# Redesigning a 63-residue minibinder against a collagen-like protein from Bacteroidota

The target is a collagen-like protein from Bacteroidota; the sequence shown may be one domain of it.

Target sequence: MKETVKFFTIFCMAWGLFSCGGDDGEVGPQGPQGNQGPQGIQGEAGTANVTYSDWMSVNYLSGGAQQNNIMGLEIFKGSEFNLDTDVALVYGRKNSGTNAGVYALPFSLNSQSEYYYYVLAEGTGGTHLQVRVTTTDGGTNLFTYFDEYRYVVIPGGTAASAKSSTKGGISQAAPDYTKMNYGEIAKLFNISE

Starting binder: EWNRLKALNDELEELMESLSDEDRAELERKIQEADEEYWDNPDFEKAYKKYKELRKEYRKRVR

Computed backbone of the complex, before any changes:
Amino acid sequence: MKETVKFFTIFCMAWGLFSCGGDDGEVGPQGPQGNQGPQGIQGEAGTANVTYSDWMSVNYLSGGAQQNNIMGLEIFKGSEFNLDTDVALVYGRKNSGTNAGVYALPFSLNSQSEYYYYVLAEGTGGTHLQVRVTTTDGGTNLFTYFDEYRYVVIPGGTAASAKSSTKGGISQAAPDYTKMNYGEIAKLFNISE
Amino acid sequence: EWNRLKALNDELEELMESLSDEDRAELERKIQEADEEYWDNPDFEKAYKKYKELRKEYRKRVR
Repeated sequence: MKETVKFFTIFCMAWGLFSCGGDDGEVGPQGPQGNQGPQGIQGEAGTANVTYSDWMSVNYLSGGAQQNNIMGLEIFKGSEFNLDTDVALVYGRKNSGTNAGVYALPFSLNSQSEYYYYVLAEGTGGTHLQVRVTTTDGGTNLFTYFDEYRYVVIPGGTAASAKSSTKGGISQAAPDYTKMNYGEIAKLFNISE
Repeated sequence: EWNRLKALNDELEELMESLSDEDRAELERKIQEADEEYWDNPDFEKAYKKYKELRKEYRKRVR
């Protein structure tokens, strides 16, 4: 019955509201259904630099109920991701039940006192993209709301030209991708399920 | 990469079920220490090597 140490790995927790800026808690609308492929497929429609992963089954490091947990999604080598200019987006997918759909992280699940977020942490081998999950009431949980995660990387300087063949106003500044839901991002970059 | 690290952590968690209560608590604490180090300074190979060392040490203590 010795569990005081389990909740210790929280340095990102102890620093308060590290939810990527002001109002988080945005629960995205239902997104398009993802496709479970063995390998990721890059988008091709005029945005060749945008990359995205397959839907990856949730696989947190620690088993059992935890106050904090983590899942590494990818390690970008130094030239593969520029922290100053590039955008990483992470989505969680709930495959069944009430409110099935795709949701952007960060995501607050107040009914279970859970918070789901992601970080880009510099470490050995490059930049580590990680999902991190934490309770908000000091308790422990399993963090089972999502079944899968997917990331999308939009390099700095990426034009949204994939839609220019049918959209007016071409050559405009890139939109703030962090304000778009998954459906909008998938359509803009032709991300397949 | 991640799946290899997670699989090894899963082996450690299964191993805990075969240990005495004292050894299980000790291994659990050491896993938490290794997890904490990974959170603070991500290094996949270092974490993987640490978990392998723990597996080797505690396999000797299975009852």

Every structure here is a model, and every effect on binding is a computed interface score, not a laboratory measurement.

## Glu28→Ile, Glu36→Asp and Asp43→Glu

This variant makes three replacements in the parent sequence, which for now is the starting binder: two in helix 2 and one in the loop after it. It is predicted to bind far worse, so the parent stays. Glu28 and Glu36 make no lasting contact with the target, while Asp43 hydrogen-bonds to the target's Thr124 and rests against it. The variant's modelled pose is too uncertain to show what replaces those contacts. Glu keeps the charge of Asp but is longer, which may suit Thr124 less well; with three changes at once, the blame can't be assigned.

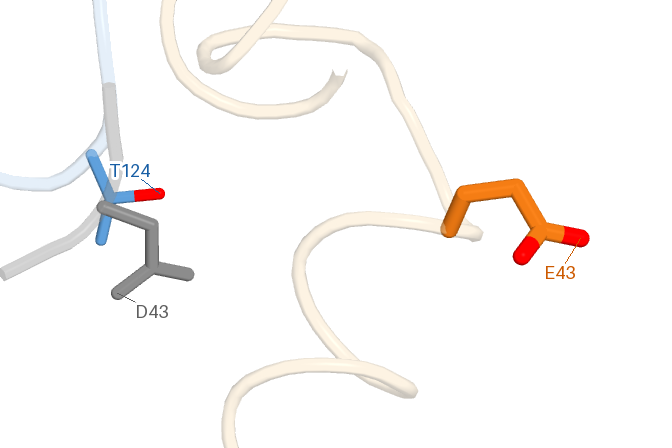
Asp43→Glu beside the target's Thr124, laid onto the parent's pose, with the old side chain gray, the new one orange and target residues blue. Dashes in these pictures mark polar contacts in a single prediction; the text goes by what most predictions agree on, which may be fewer bonds.

## Pro42→Val and Asp43→Glu

Here two neighboring loop residues change together. Computed binding goes down, and the parent sequence is kept. In the parent, Pro42 sits against the target's Ala121, Gly123 and His128, and its backbone hydrogen-bonds to the backbone of Thr124. Asp43 reaches the same threonine. The model offers no trustworthy placement for Val42 or Glu43. Both replacements disturb one small patch around Thr124, so their separate shares of the predicted loss remain unknown.

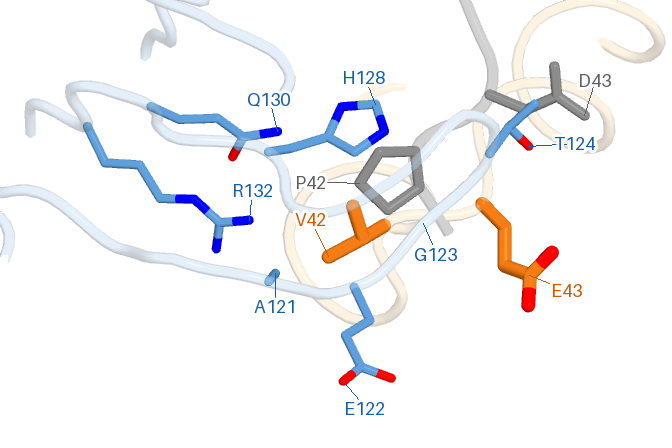
Pro42→Val and Asp43→Glu near the target's Ala121, Gly123, Thr124 and His128.

## Lys6→Arg, Asn9→His and Tyr51→Gln

Two replacements fall in helix 1 and one in helix 3. The variant is predicted to bind better, and it becomes the new parent sequence. Lys6 lies against the target's Asn59, Tyr60 and Leu61 and hydrogen-bonds to the backbone of Tyr60 and Leu61; Arg6 keeps both hydrogen bonds and gives up only the packing against Tyr60. Asn9 merely rests on Leu61, whereas His9 also hydrogen-bonds to that residue's backbone and reaches Ser62. Tyr51 loses a marginal touch on Leu61 when it becomes Gln. The added polar contact from His9 is a plausible contributor, but the pose also shifts and no replacement is tested alone.

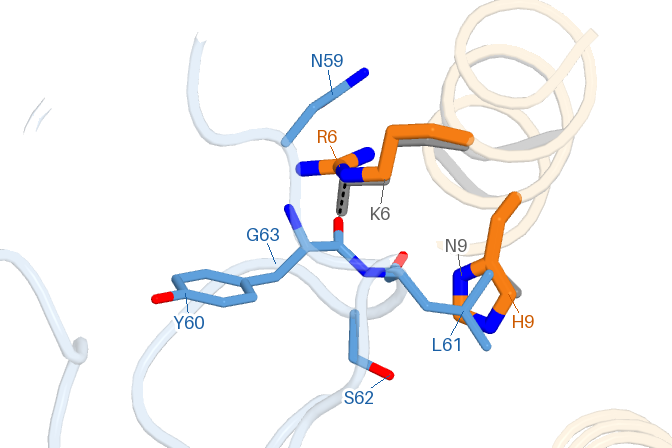
Lys6→Arg and Asn9→His along the target's Asn59, Tyr60, Leu61, Ser62 and Gly63, with the old binder laid onto the new pose.

## Glu33→Ala

A single replacement in helix 2 removes a charged side chain. Computed binding stays about level, and the variant is not carried forward. Neither Glu33 nor Ala33 makes lasting contact with the target, which fits the flat result. The pose shifts a little, and Pro42 of the binder now meets the target's Gly123, without any clear predicted benefit.

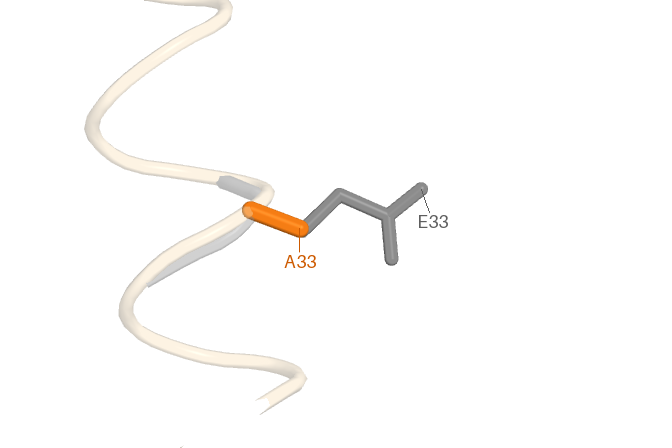
Glu33→Ala, with the old binder laid onto the new pose and no target residue close enough to be drawn.

## Trp2→His and Glu28→Val

One replacement is near the start of helix 1, the other in helix 2. The result is a large predicted loss, and the parent sequence stands. Trp2 covers the target's Leu61, Ile70, Met71 and Gly72 and hydrogen-bonds to the backbone of Asn59. Glu28 has no lasting contact. The variant's pose can't be trusted, so His2 has no readable contacts. His is smaller and more polar than Trp, and probably covers this largely nonpolar patch less well, though Glu28→Val may also contribute.

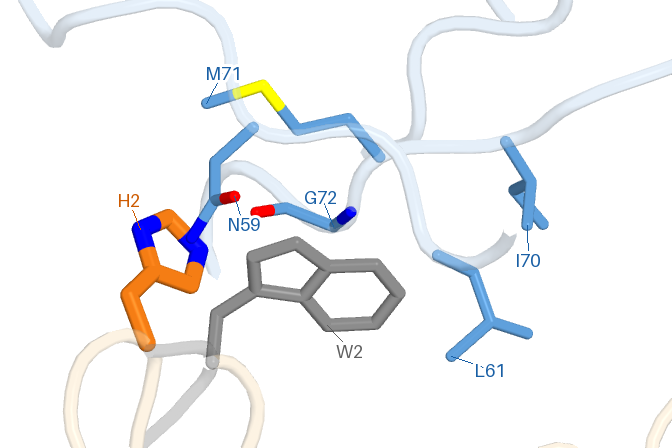
Trp2→His over the target's Asn59, Leu61, Ile70, Met71 and Gly72, laid onto the parent's pose.

## Arg6→Lys, Glu13→Ile and Trp39→Phe

This variant returns position 6 to its original Lys and changes two other contact positions. It is predicted to bind far worse, and the parent sequence remains in place. Arg6 holds the backbone of the target's Tyr60 and Leu61, and Glu13 hydrogen-bonds to the backbone of Gly63. Trp39 lies against Asn68, Asn69, Ile70 and Arg132, while its own backbone hydrogen-bonds to Arg132. None of the new side chains is placed reliably. Ile13 can't form a side-chain hydrogen bond and Phe39 is smaller than Trp, so either could plausibly hurt; the combination doesn't say which does.

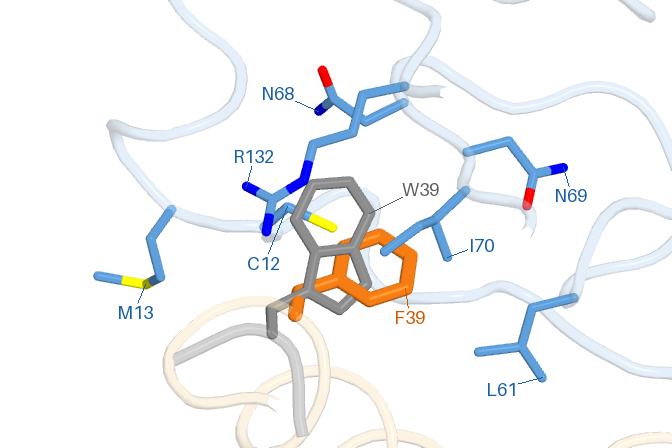
Trp39→Phe near the target's Asn68, Asn69, Ile70 and Arg132.

## Glu28→Asp

Position 28 in helix 2 now changes alone, from one acidic residue to a shorter one. The predicted effect is negligible, and the parent sequence is retained. Neither side chain makes lasting contact with the target. The pose shifts, but keeping the charge at a position away from the interface appears to matter little.

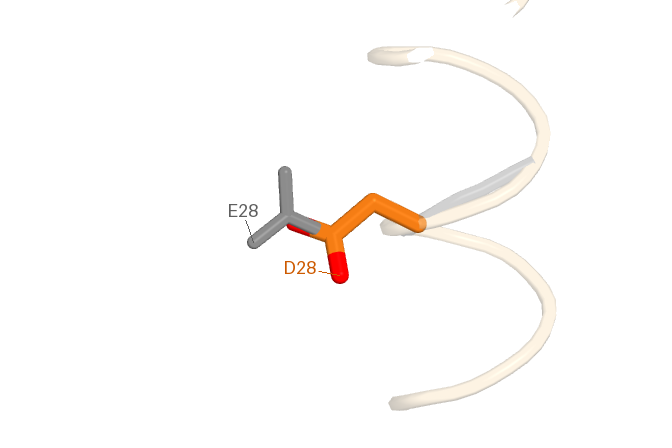
Glu28→Asp, with the old binder laid onto the new pose and no target residue close enough to be drawn.

## Asp35→Met

This is another lone replacement in helix 2, trading a charged side chain for a longer, nonpolar one. Computed binding drops sharply, and the parent sequence is unchanged. Asp35 rests against the target's Leu61; in the starting binder it also hydrogen-bonds to Ser62. No dependable pose emerges for Met35. A nonpolar side chain might be expected to suit Leu61, so the size of the loss suggests that losing the negative charge costs more than the added bulk returns.

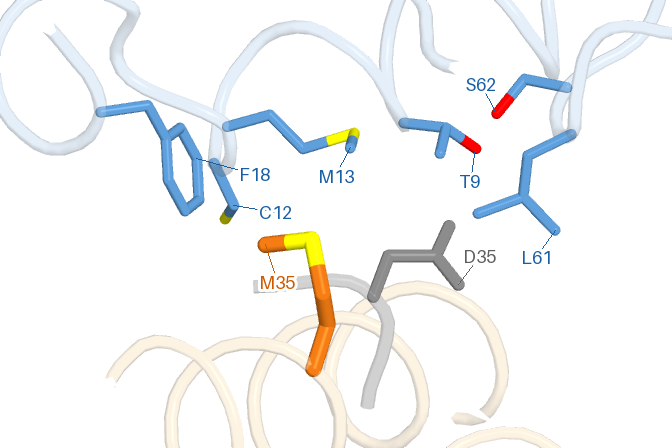
Asp35→Met near the target's Leu61 and Ser62, laid onto the parent's pose.

## Gln32→Asn and Gln51→Tyr

One replacement shortens a polar side chain in helix 2; the other restores the starting Tyr in helix 3. The pair brings a predicted gain and becomes the parent sequence. Gln32 only grazes the target's Thr9 and Ile10, and Asn32 has no lasting contact in this model. Tyr51 regains its slight touch on Leu61. These contacts are too small to explain the gain, and the pose shifts as well.

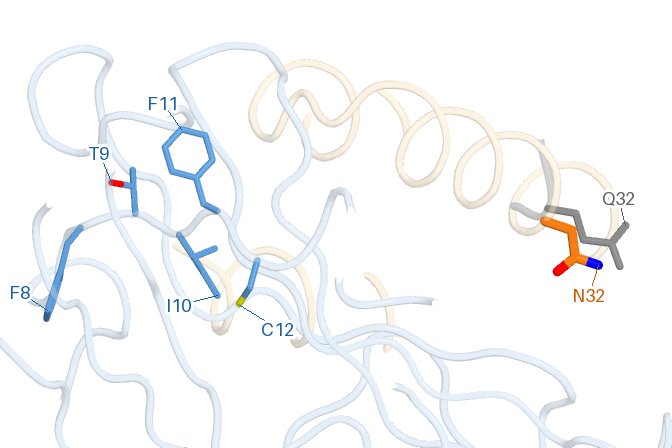
Gln32→Asn near the target's Phe8, Thr9, Ile10 and Phe11.

## Asp35→Thr and Asp43→Glu

Two acidic positions change, one in helix 2 and one in the following loop. The variant is predicted to bind much worse, and the parent sequence holds. Asp35 now only brushes Leu61 and Ser62 of the target, while Asp43 keeps its hydrogen bond to Thr124. The new pose is unreliable. Thr35 removes a charge and Glu43 lengthens a side chain; either may contribute, and this pairing can't separate them.

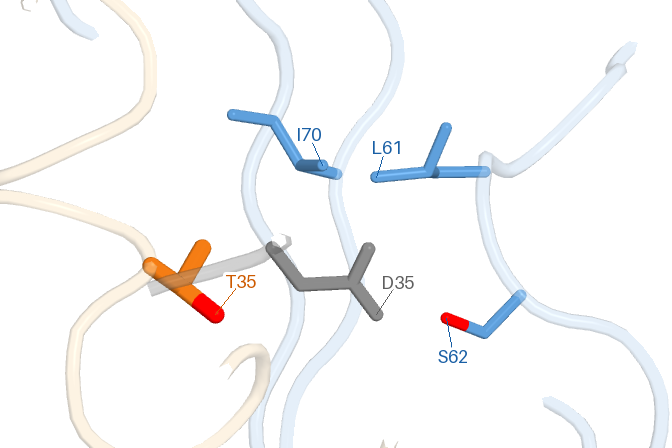
Asp35→Thr near the target's Leu61, Ser62 and Ile70, laid onto the parent's pose.

## Arg6→Phe

In this variant, a large aromatic side chain alone takes the place of Arg6 in helix 1. It causes a large predicted loss, so the parent sequence stays. Arg6 sits against the target's Asn59 and Leu61 and hydrogen-bonds to the backbone of Tyr60 and Leu61. Phe6 instead meets Asn59 and Tyr60 and has neither hydrogen bond, since its side chain is nonpolar. Elsewhere, Trp2 gains a hydrogen bond to Asn59 and Pro42 touches Gly123, but these don't make up the difference. Losing the polar hold on the backbone is the likeliest reason.

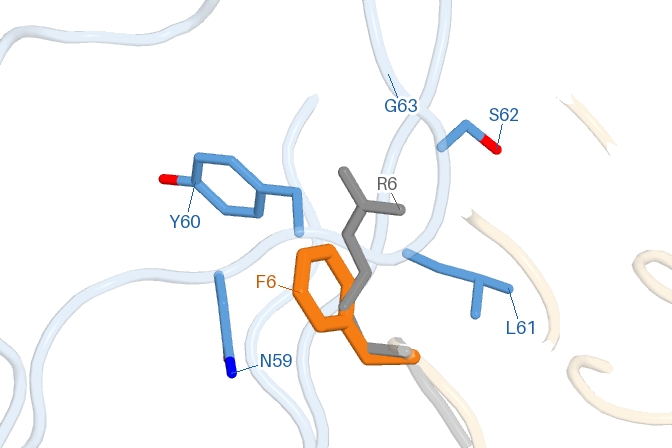
Arg6→Phe against the target's Asn59, Tyr60 and Leu61.

## Glu1→Asp

The binder's first residue, just ahead of helix 1, changes from one acid to a shorter one. Computed binding goes up, and this variant becomes the parent sequence. Neither Glu1 nor Asp1 makes lasting contact with the target. The pose shifts, but the listed contacts don't explain the gain.

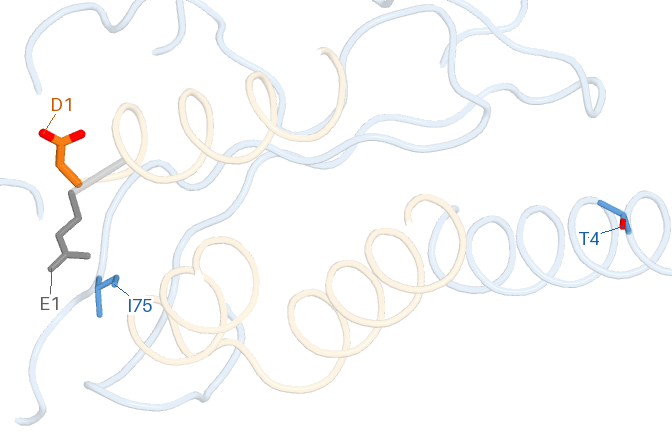
Glu1→Asp, with the target's Thr4 and Ile75 nearby.

## Arg29→His, Trp39→Leu and Asp43→Leu

Two helix 2 positions and one loop position change together. The variant is predicted to bind far worse, and the parent sequence is kept. Arg29 has no lasting contact. Trp39 now also reaches the target's Trp15, besides Asn68, Asn69, Ile70 and Arg132, and Asp43 still hydrogen-bonds to Thr124. The new pose is too doubtful to read. Leu39 lacks an aromatic ring and Leu43 can't hydrogen-bond through its side chain; both changes plausibly hurt, in unknown proportion.

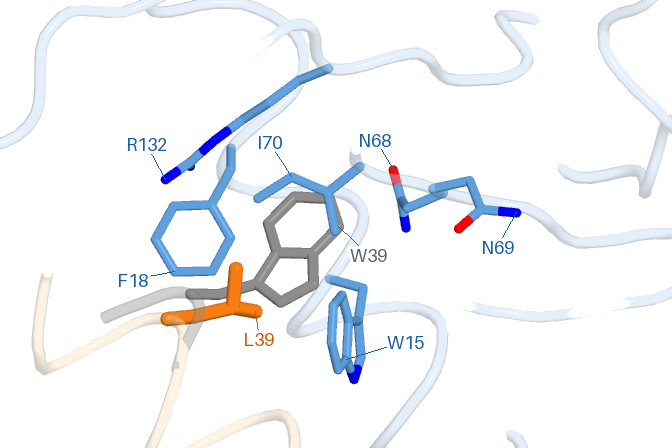
Trp39→Leu near the target's Trp15, Asn68, Asn69, Ile70 and Arg132, laid onto the parent's pose.

## Asp43→Glu

The loop replacement seen in earlier combinations is now made by itself. Computed binding falls steeply, and the parent sequence is untouched. Asp43 hydrogen-bonds to the target's Thr124 and sits against it; Glu43 has no reliable placement. Since the charge is the same, the longer side chain is the probable problem.

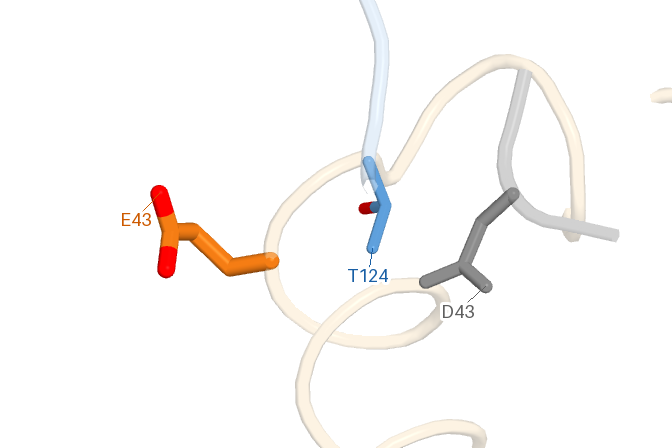
Asp43→Glu beside the target's Thr124, laid onto the parent's pose.

## Glu33→Ala, Asp35→Thr and Asn41→His

Two helix 2 residues and one loop residue are replaced. The variant is predicted to bind worse, and the parent sequence is not displaced. Residue 33 stays clear of the target before and after. Asp35 grazes Leu61 and Ser62, while Thr35 grazes only Leu61. Asn41 brushes Glu122 and Gly123, and His41 adds a light touch on Thr124. Loss of charge at position 35 may matter, but the pose shifts and the contact changes are too small to settle it.

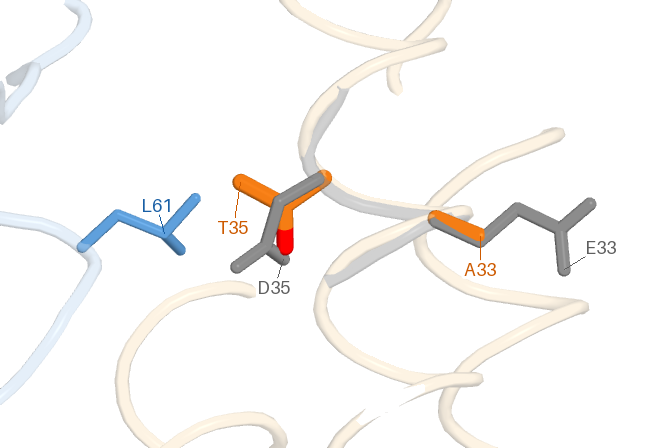
Asp35→Thr and Glu33→Ala near the target's Leu61, with the old binder laid onto the new pose.

## The best design

The best design is the Glu1→Asp variant, which also carries Lys6→Arg, Asn9→His and Gln32→Asn; position 51 is back to Tyr. It is predicted to bind far better than the starting binder, with a confidently modelled interface.

Best binder: DWNRLRALHDELEELMESLSDEDRAELERKINEADEEYWDNPDFEKAYKKYKELRKEYRKRVR

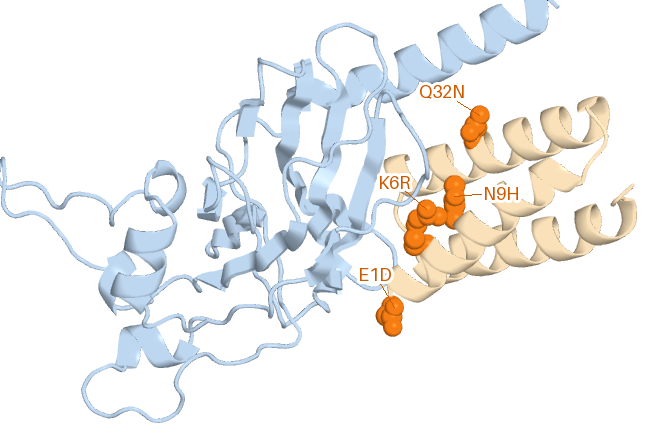
The whole complex, target pale blue and binder pale orange, with orange spheres marking the side chains that differ from the starting binder.

## What this target wants from a binder

The predictions favor two anchored regions. On helix 1, Trp2 covers Leu61, Ile70, Met71 and Gly72 of the target, and a large aromatic looks preferable there, although His2 is tested only alongside another change. Position 6 wants a long, positively charged side chain that can hydrogen-bond to the target's backbone near Tyr60. Phe alone fails there by a wide margin, while the choice between Arg and Lys is never isolated. His9 and Glu13 also hydrogen-bond to the target's backbone, at Leu61 and Gly63, and are worth keeping, with their individual value unproven.

At the end of helix 2 and in the loop beyond, Asp43 is the clearest requirement: it pairs with Thr124, and even Glu alone brings a large predicted loss. Trp39 fills a broad site from Trp15 to Arg132; Phe and Leu appear only in losing combinations, so keeping Trp is the cautious choice. The same caution applies to Pro42 beside Thr124 and His128. Position 35 favors Asp, as Met alone does badly and Thr fares poorly in both combinations that contain it.

Positions 28 and 33 tolerate modest change, as Asp28 and Ala33 alone make little difference. Asp1 helps in the model for reasons the contacts don't reveal. Asn32, which touches Phe11 in the best design, arrives together with Tyr51, so its own effect is open. Tyr51 itself is unsettled, since one predicted gain includes its removal and another its return.

What to avoid is a nonpolar side chain at position 6 or 35, a longer acid at 43, and several changes at contact positions at once, which hide the cause of any loss.